# Which changes suit a nanobody to the surface of C3NG28?

The nanobody discussed here covers a patch of helices, loops and short stretches of strand on its target, the protein with UniProt accession C3NG28. This surface mixes hydrophobic, polar and charged side chains.

Target sequence: MLIIIRPSGEIALKSPRSRRNFEHTLANNIRSVIKEGKIWRSQGVLFLEVNDNNKNIEELSKVFGIASFSPVMSIKSYNNNLEDIINKAKEVFAEIVKGKIFSVRAKRIGSHNFTSLDVQRKVGEALYPFSRGVNLENPEVEVFIEIRNDVAYFYYKIIKGPRGLPVGVAGKTVVLFSGGIDSPVATWMMMKRGSIPVILNFNLGGSVHRKFVLEELSVLRKWSGGHKLKLFIVNGTDVLIKLSQIEKRNRVVMLKRVMYKVAERLCDKANAKSITTGESLSQVSSQTMTNLYVTEYGIKYPIFRPLIGFDKEEIVELARKIGTYEYSIKLPEYCAISTKARTSVELDEVLKDEENLNIDYEKVLENSEVIEI

Starting nanobody: EVQLVESGGGLVQPGGSLRLSCAASGFTFSRYYMSWVRQAPGKGLEWIGRIYTSGSTSYNPSLKSLVTISRDNSKNTLYLQMNSLRAEDTATYYCAREGSYLSDAFDIWGQGTTVTVSS

All structures are computed rather than measured, so every effect on binding is a prediction. Numbering is sequential along each chain, with no antibody scheme: residues named here belong to the binder up to 119, and to the target above that. Each design modifies the template, the best design so far, beginning with a nanobody that has no reliable modelled pose.

## 1. Positions 31, 32 and 100

What happens on changing Ser31 to Ser's neighbours aside, Arg31 to Ser and Tyr32 to Asn in CDR1, with Ser100 to Arg in CDR3? None has established contacts.

Prediction: Predicted binding is as poor as before. No dependable pose emerges, and the template stays.

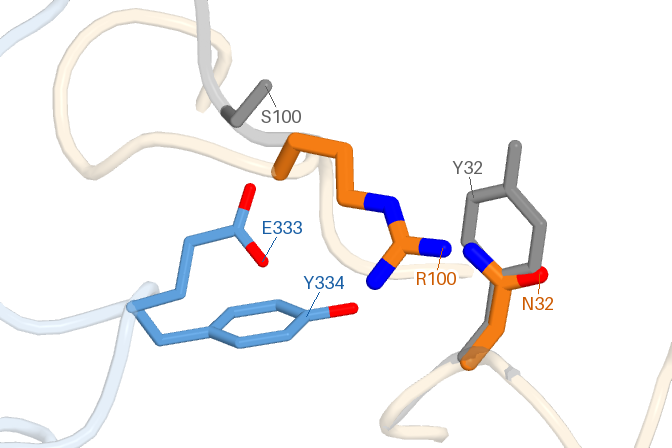
Ser100 to Arg and Tyr32 to Asn near target Glu333 and Tyr334, with the old binder overlaid on the new pose, old side chains gray, new ones orange and target residues blue. In every panel, a dashed line is a polar contact in that particular model; the text goes by what most predictions agree on, which may be fewer bonds.

## 2. Positions 58 and 100

What about Ser58 to Tyr in CDR2 with Ser100 to Arg, neither serine having a known partner?

Prediction: The predicted effect is neutral. The binder still cannot be placed reliably, so neither change is kept.

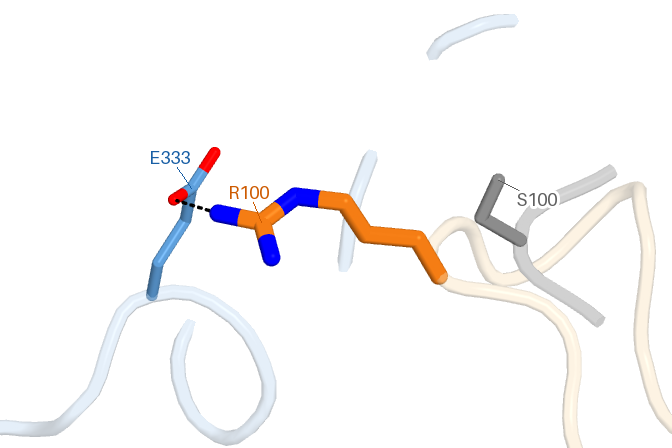
Overlay of Ser100 to Arg near target Glu333.

## 3. Positions 56 and 100

How does Ser56 to Asp in CDR2 fare with Ser100 to Arg, again starting without defined contacts?

Prediction: Predicted binding remains equally poor. The pose is unresolved, and the starting nanobody remains the template.

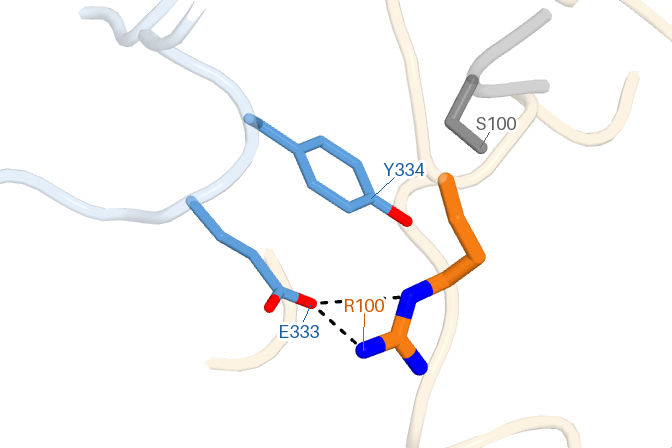
Overlay of Ser100 to Arg near target Glu333 and Tyr334.

## 4. Positions 98, 100 and 103

What if the still unplaced CDR3 takes Glu98 to Trp, Ser100 to Arg and Ser103 to Glu?

Prediction: This design is predicted to bind far more tightly and becomes the template. Trp98 rests against target Leu240 and Tyr334, and Arg100 forms a salt bridge with Glu333. Glu103 contacts Ile337, Ser338 and Ala341, hydrogen bonding to the Ser338 backbone. Arg100 did not suffice earlier, so the large indole plausibly supplies a missing hydrophobic anchor, although its contribution is not isolated.

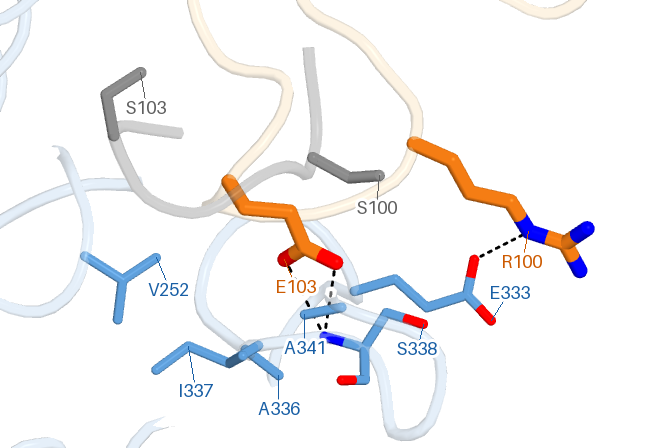
Overlay of Ser103 to Glu and Ser100 to Arg near target Glu333, Ile337, Ser338 and Ala341.

## 5. Positions 56, 98 and 103

What follows from Ser56 to Asp, Trp98 to Tyr and Glu103 to Asp? Ser56 has no consistent partner, Trp98 touches target Leu240 and Tyr334, and Glu103 meets the Ser338 loop.

Prediction: Predicted binding is much weaker, and the template stays. The pose becomes uncertain, perhaps because tyrosine cannot fill the space that tryptophan occupies.

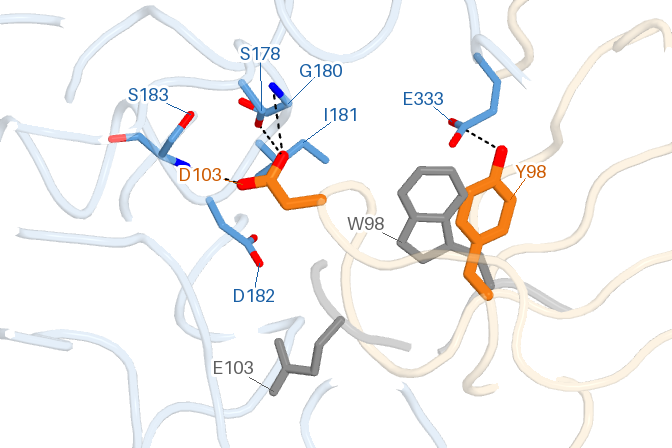
Overlay of Glu103 to Asp and Trp98 to Tyr near target Ile181, Asp182 and Glu333.

## 6. Positions 56, 58 and 103

What do Ser56 to Asp, Ser58 to Asp and Glu103 to Ser do? Ser56 is free, Ser58 grazes target Gly206, and Glu103 lies along the Ser338 loop.

Prediction: Predicted binding is about the same, leaving the template unchanged. Asp56 finds no steady partner, and Asp58 rests on Gly206. Ser103 hydrogen bonds to Thr339 and, through its backbone, to Arg251, which may offset the lost glutamate contacts.

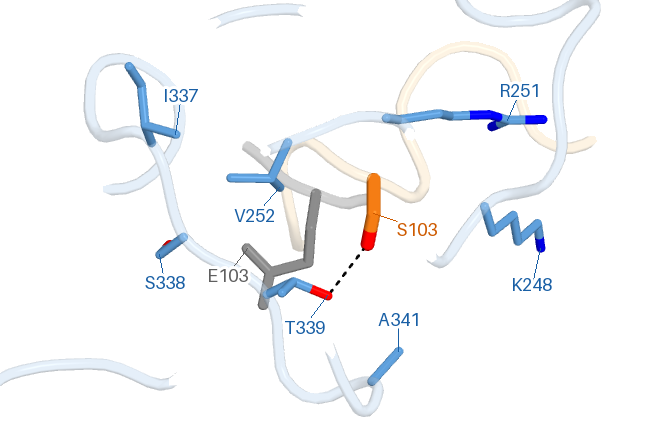
Glu103 to Ser near target Arg251, Ser338 and Thr339.

## 7. Positions 56 and 103

What about only Ser56 to Asp, at a free position, and Glu103 to Asp, against the target's Ser338 loop?

Prediction: The predicted effect is roughly neutral, and neither change is kept. Asp56 stays free, while Asp103 retains the bond to the Ser338 backbone. Design 5 differs only by Tyr98, which points to replacing Trp98 as the cause of that loss.

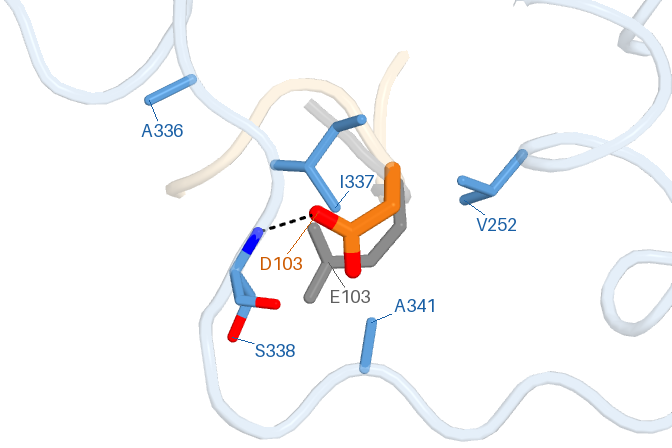
Glu103 to Asp near target Ile337, Ser338 and Ala341.

## 8. Positions 54, 56, 58, 105 and 106

What comes of Ser54 to Thr, Ser56 to Asp and Ser58 to His in CDR2, plus Ala105 to Leu and Phe106 to Met in CDR3? Of the serines, only Ser58 brushes the target, at Gly206. Ala105 grazes Leu240 and Arg251, while Phe106 lies against Thr237, Leu240 and Ile241.

Prediction: The predicted effect is strongly positive, giving a new template. In a shifted pose, Thr54 and Asp56 hydrogen bond to target Ser207, and His58 to Asp238. Leu105 meets Leu240 and Ser244, while Met106 only skims Ile241. Elsewhere, binder Tyr33 and Arg50 gain hydrogen bonds, while Leu45 leaves Ile241 and Tyr52 leaves Tyr334. Polar pairing by CDR2 and fuller packing at 105 probably help, but no single change can take the credit.

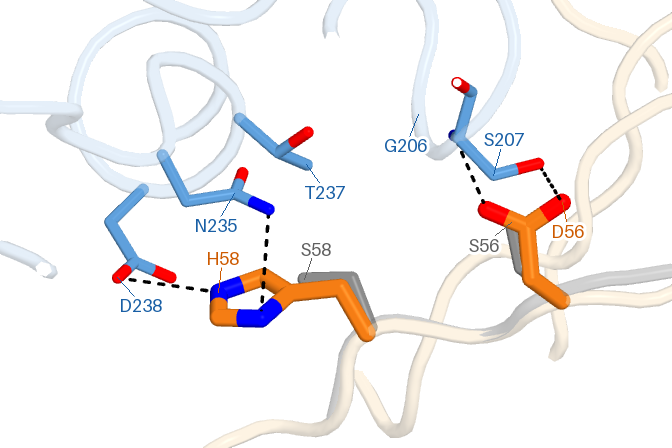
Overlay of Ser58 to His and Ser56 to Asp near target Ser207, Asn235, Thr237 and Asp238.

## 9. Positions 50, 102 and 106

How do Arg50 to Tyr, Leu102 to Ile and Met106 to Phe fare? Arg50 in CDR2 hydrogen bonds to target Thr237 and the Leu204 backbone. In CDR3, Leu102 contacts Arg251, Val252 and Ser338, and Met106 skims Ile241.

Prediction: The design is predicted to bind more weakly and is set aside. Tyr50 bonds to Asn235 and Asp238 instead, Ile102 adds Leu240 and Leu255, and Phe106 meets Ile241 and Ser244. Binder Tyr33 changes partners and Trp47 leaves Thr237. Losing arginine's bonds may matter, but the contacts offer no clear explanation.

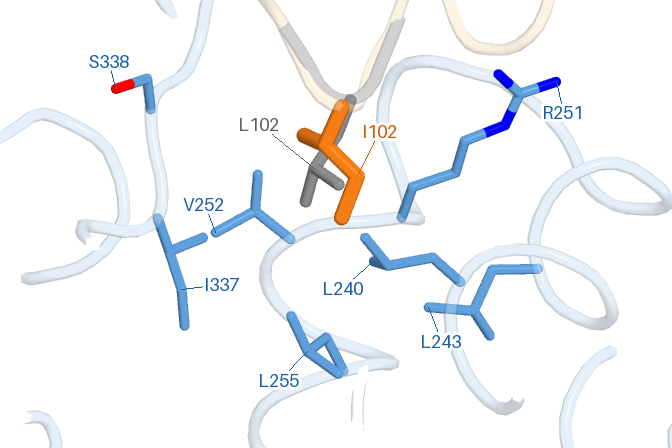
Leu102 to Ile near target Leu240, Arg251, Val252 and Leu255.

## 10. Positions 98 and 101

What if CDR3 takes Trp98 to Arg and Tyr101 to Glu? Trp98 sits against target Thr237, Leu240, Ile241 and Tyr334, and Tyr101 against Ser338, Thr339 and Lys340.

Prediction: The predicted effect is strongly negative, so the template stays. No reliable pose remains, likely because flexible, charged side chains substitute poorly for broad aromatic surfaces.

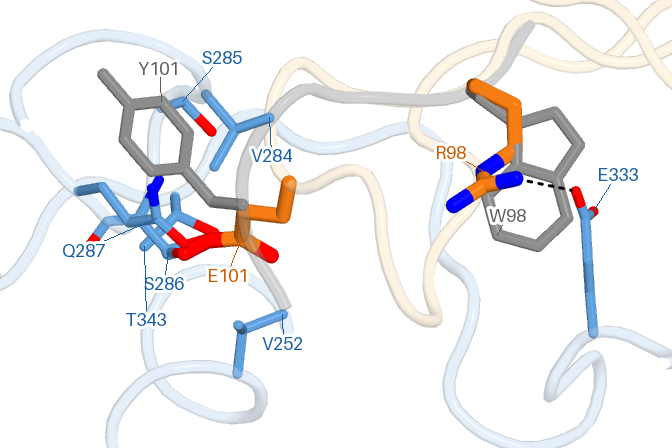
Overlay of Tyr101 to Glu and Trp98 to Arg near target Val252, Gln287 and Glu333.

## 11. Positions 53, 102 and 106

What about Thr53 to His in CDR2, with Leu102 to Ile and Met106 to Phe? Thr53 has no steady partner, Leu102 contacts target Arg251, Val252 and Ser338, and Met106 grazes Ile241.

Prediction: Predicted binding is essentially unchanged, as is the template. His53 brushes Val208, Ile102 spreads over more hydrophobic surface, and Phe106 rests on Ile241, while Thr54 loses its bond to Ser207. Design 9 shares Ile102 and Phe106, so Tyr50 is the likelier source of its decline.

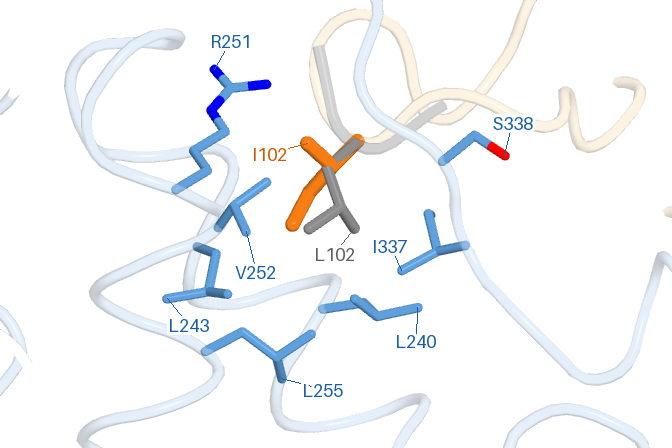
Leu102 to Ile near target Leu240, Val252, Leu255 and Ile337.

## 12. Positions 54 and 99

What results from Thr54 to Val and Gly99 to Ser? Thr54 hydrogen bonds to target Ser207, and Gly99 in CDR3 lightly touches Tyr334.

Prediction: Predicted binding is stronger, and both changes enter the template. Val54 trades the hydrogen bond for contact with Val208, Ser99 still only grazes Tyr334, and binder Leu102 reaches Leu255. A nonpolar match between the valines may explain the gain, though Ser99 could contribute.

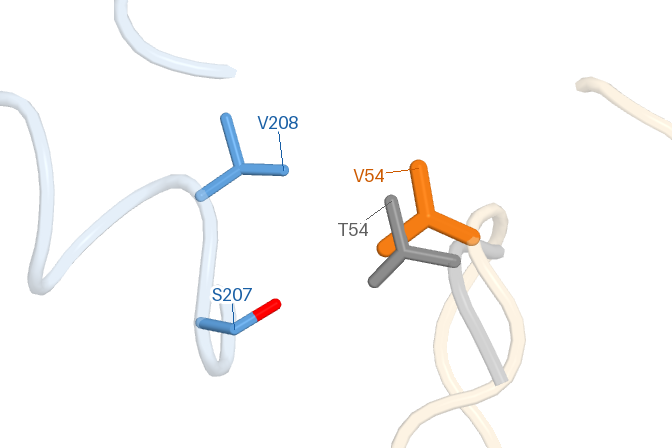
Thr54 to Val near target Ser207 and Val208.

## 13. Positions 104 and 105

What do Asp104 to Trp and Leu105 to Thr do in CDR3? Asp104 forms salt bridges with target Lys248 and Lys340, while Leu105 contacts Leu240, Ser244 and Arg251.

Prediction: This design is predicted to bind far more weakly and is dropped. Its placement is uncertain, plausibly because charge pairing and hydrophobic packing are removed together.

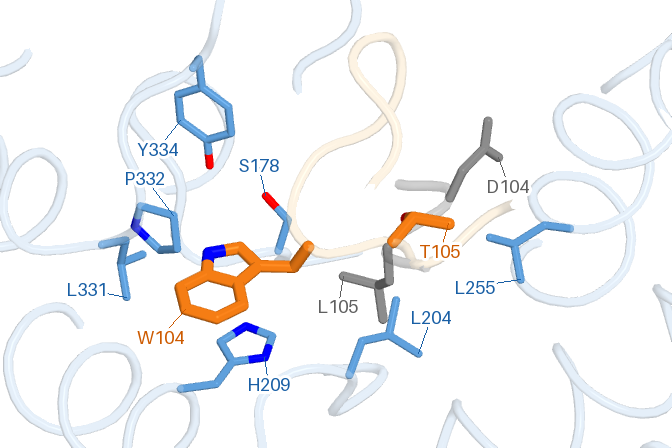
Overlay of Asp104 to Trp and Leu105 to Thr near target Leu204, Leu255 and Tyr334.

## 14. Positions 54, 105 and 106

What happens with Val54 to Ile, Leu105 to Gln and Met106 to Phe? Val54 touches target Val208, Leu105 lies against Leu240, Ser244 and Arg251, and Met106 skims Ile241.

Prediction: Predicted binding is much weaker, and the template stays. The pose is no longer dependable. Phe106 is tolerated in design 11, so suspicion falls on polar Gln105 beside Leu240, or on the bulkier Ile54.

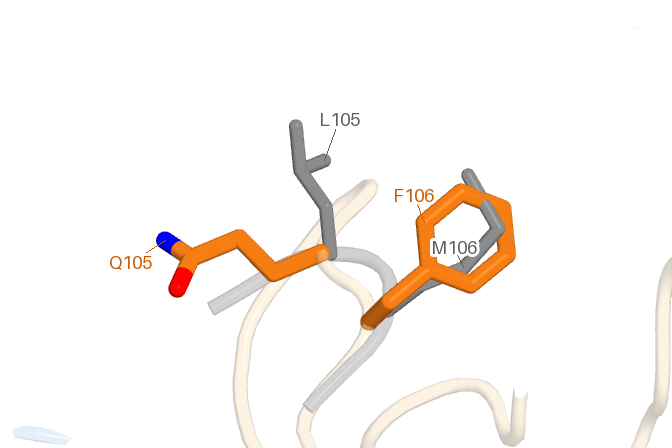
Overlay of Leu105 to Gln and Met106 to Phe.

## What does this target want from a binder?

Design 12 is the best overall, combining its changes with those of designs 4 and 8. It has a confidently modelled interface and is predicted to bind far more tightly than the start.

Final sequence: EVQLVESGGGLVQPGGSLRLSCAASGFTFSRYYMSWVRQAPGKGLEWIGRIYTVGDTHYNPSLKSLVTISRDNSKNTLYLQMNSLRAEDTATYYCARWSRYLEDLMDIWGQGTTVTVSS

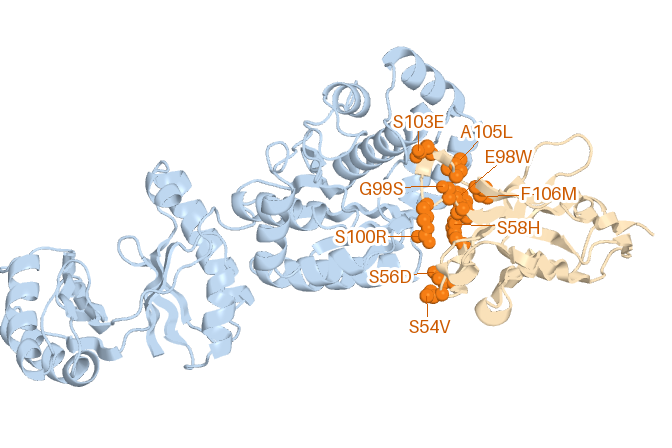
The final complex, with the target pale blue, the binder pale orange and side chains that differ from the start as orange spheres.

The predictions favor a hydrophobic CDR3 core, with Trp98, Leu102 and Leu105 gathered around target Leu240, and Tyr101 against Thr339 and Lys340. Complementary charges flank it: Arg100 for Glu333, and Asp104 for Lys248 and Lys340. In CDR2, they favor hydrogen bonding from Arg50 to Thr237, Asp56 to Ser207 and His58 to Asp238, with a small nonpolar Val54 against Val208.

Position 103 tolerates Glu, Asp or Ser in the earlier pose, and extra contacts from Ile102 bring no evident predicted gain. The predictions argue most directly against replacing Trp98. Combined changes also caution against a polar residue at 105, Trp at 104, Glu at 101 and Tyr at 50.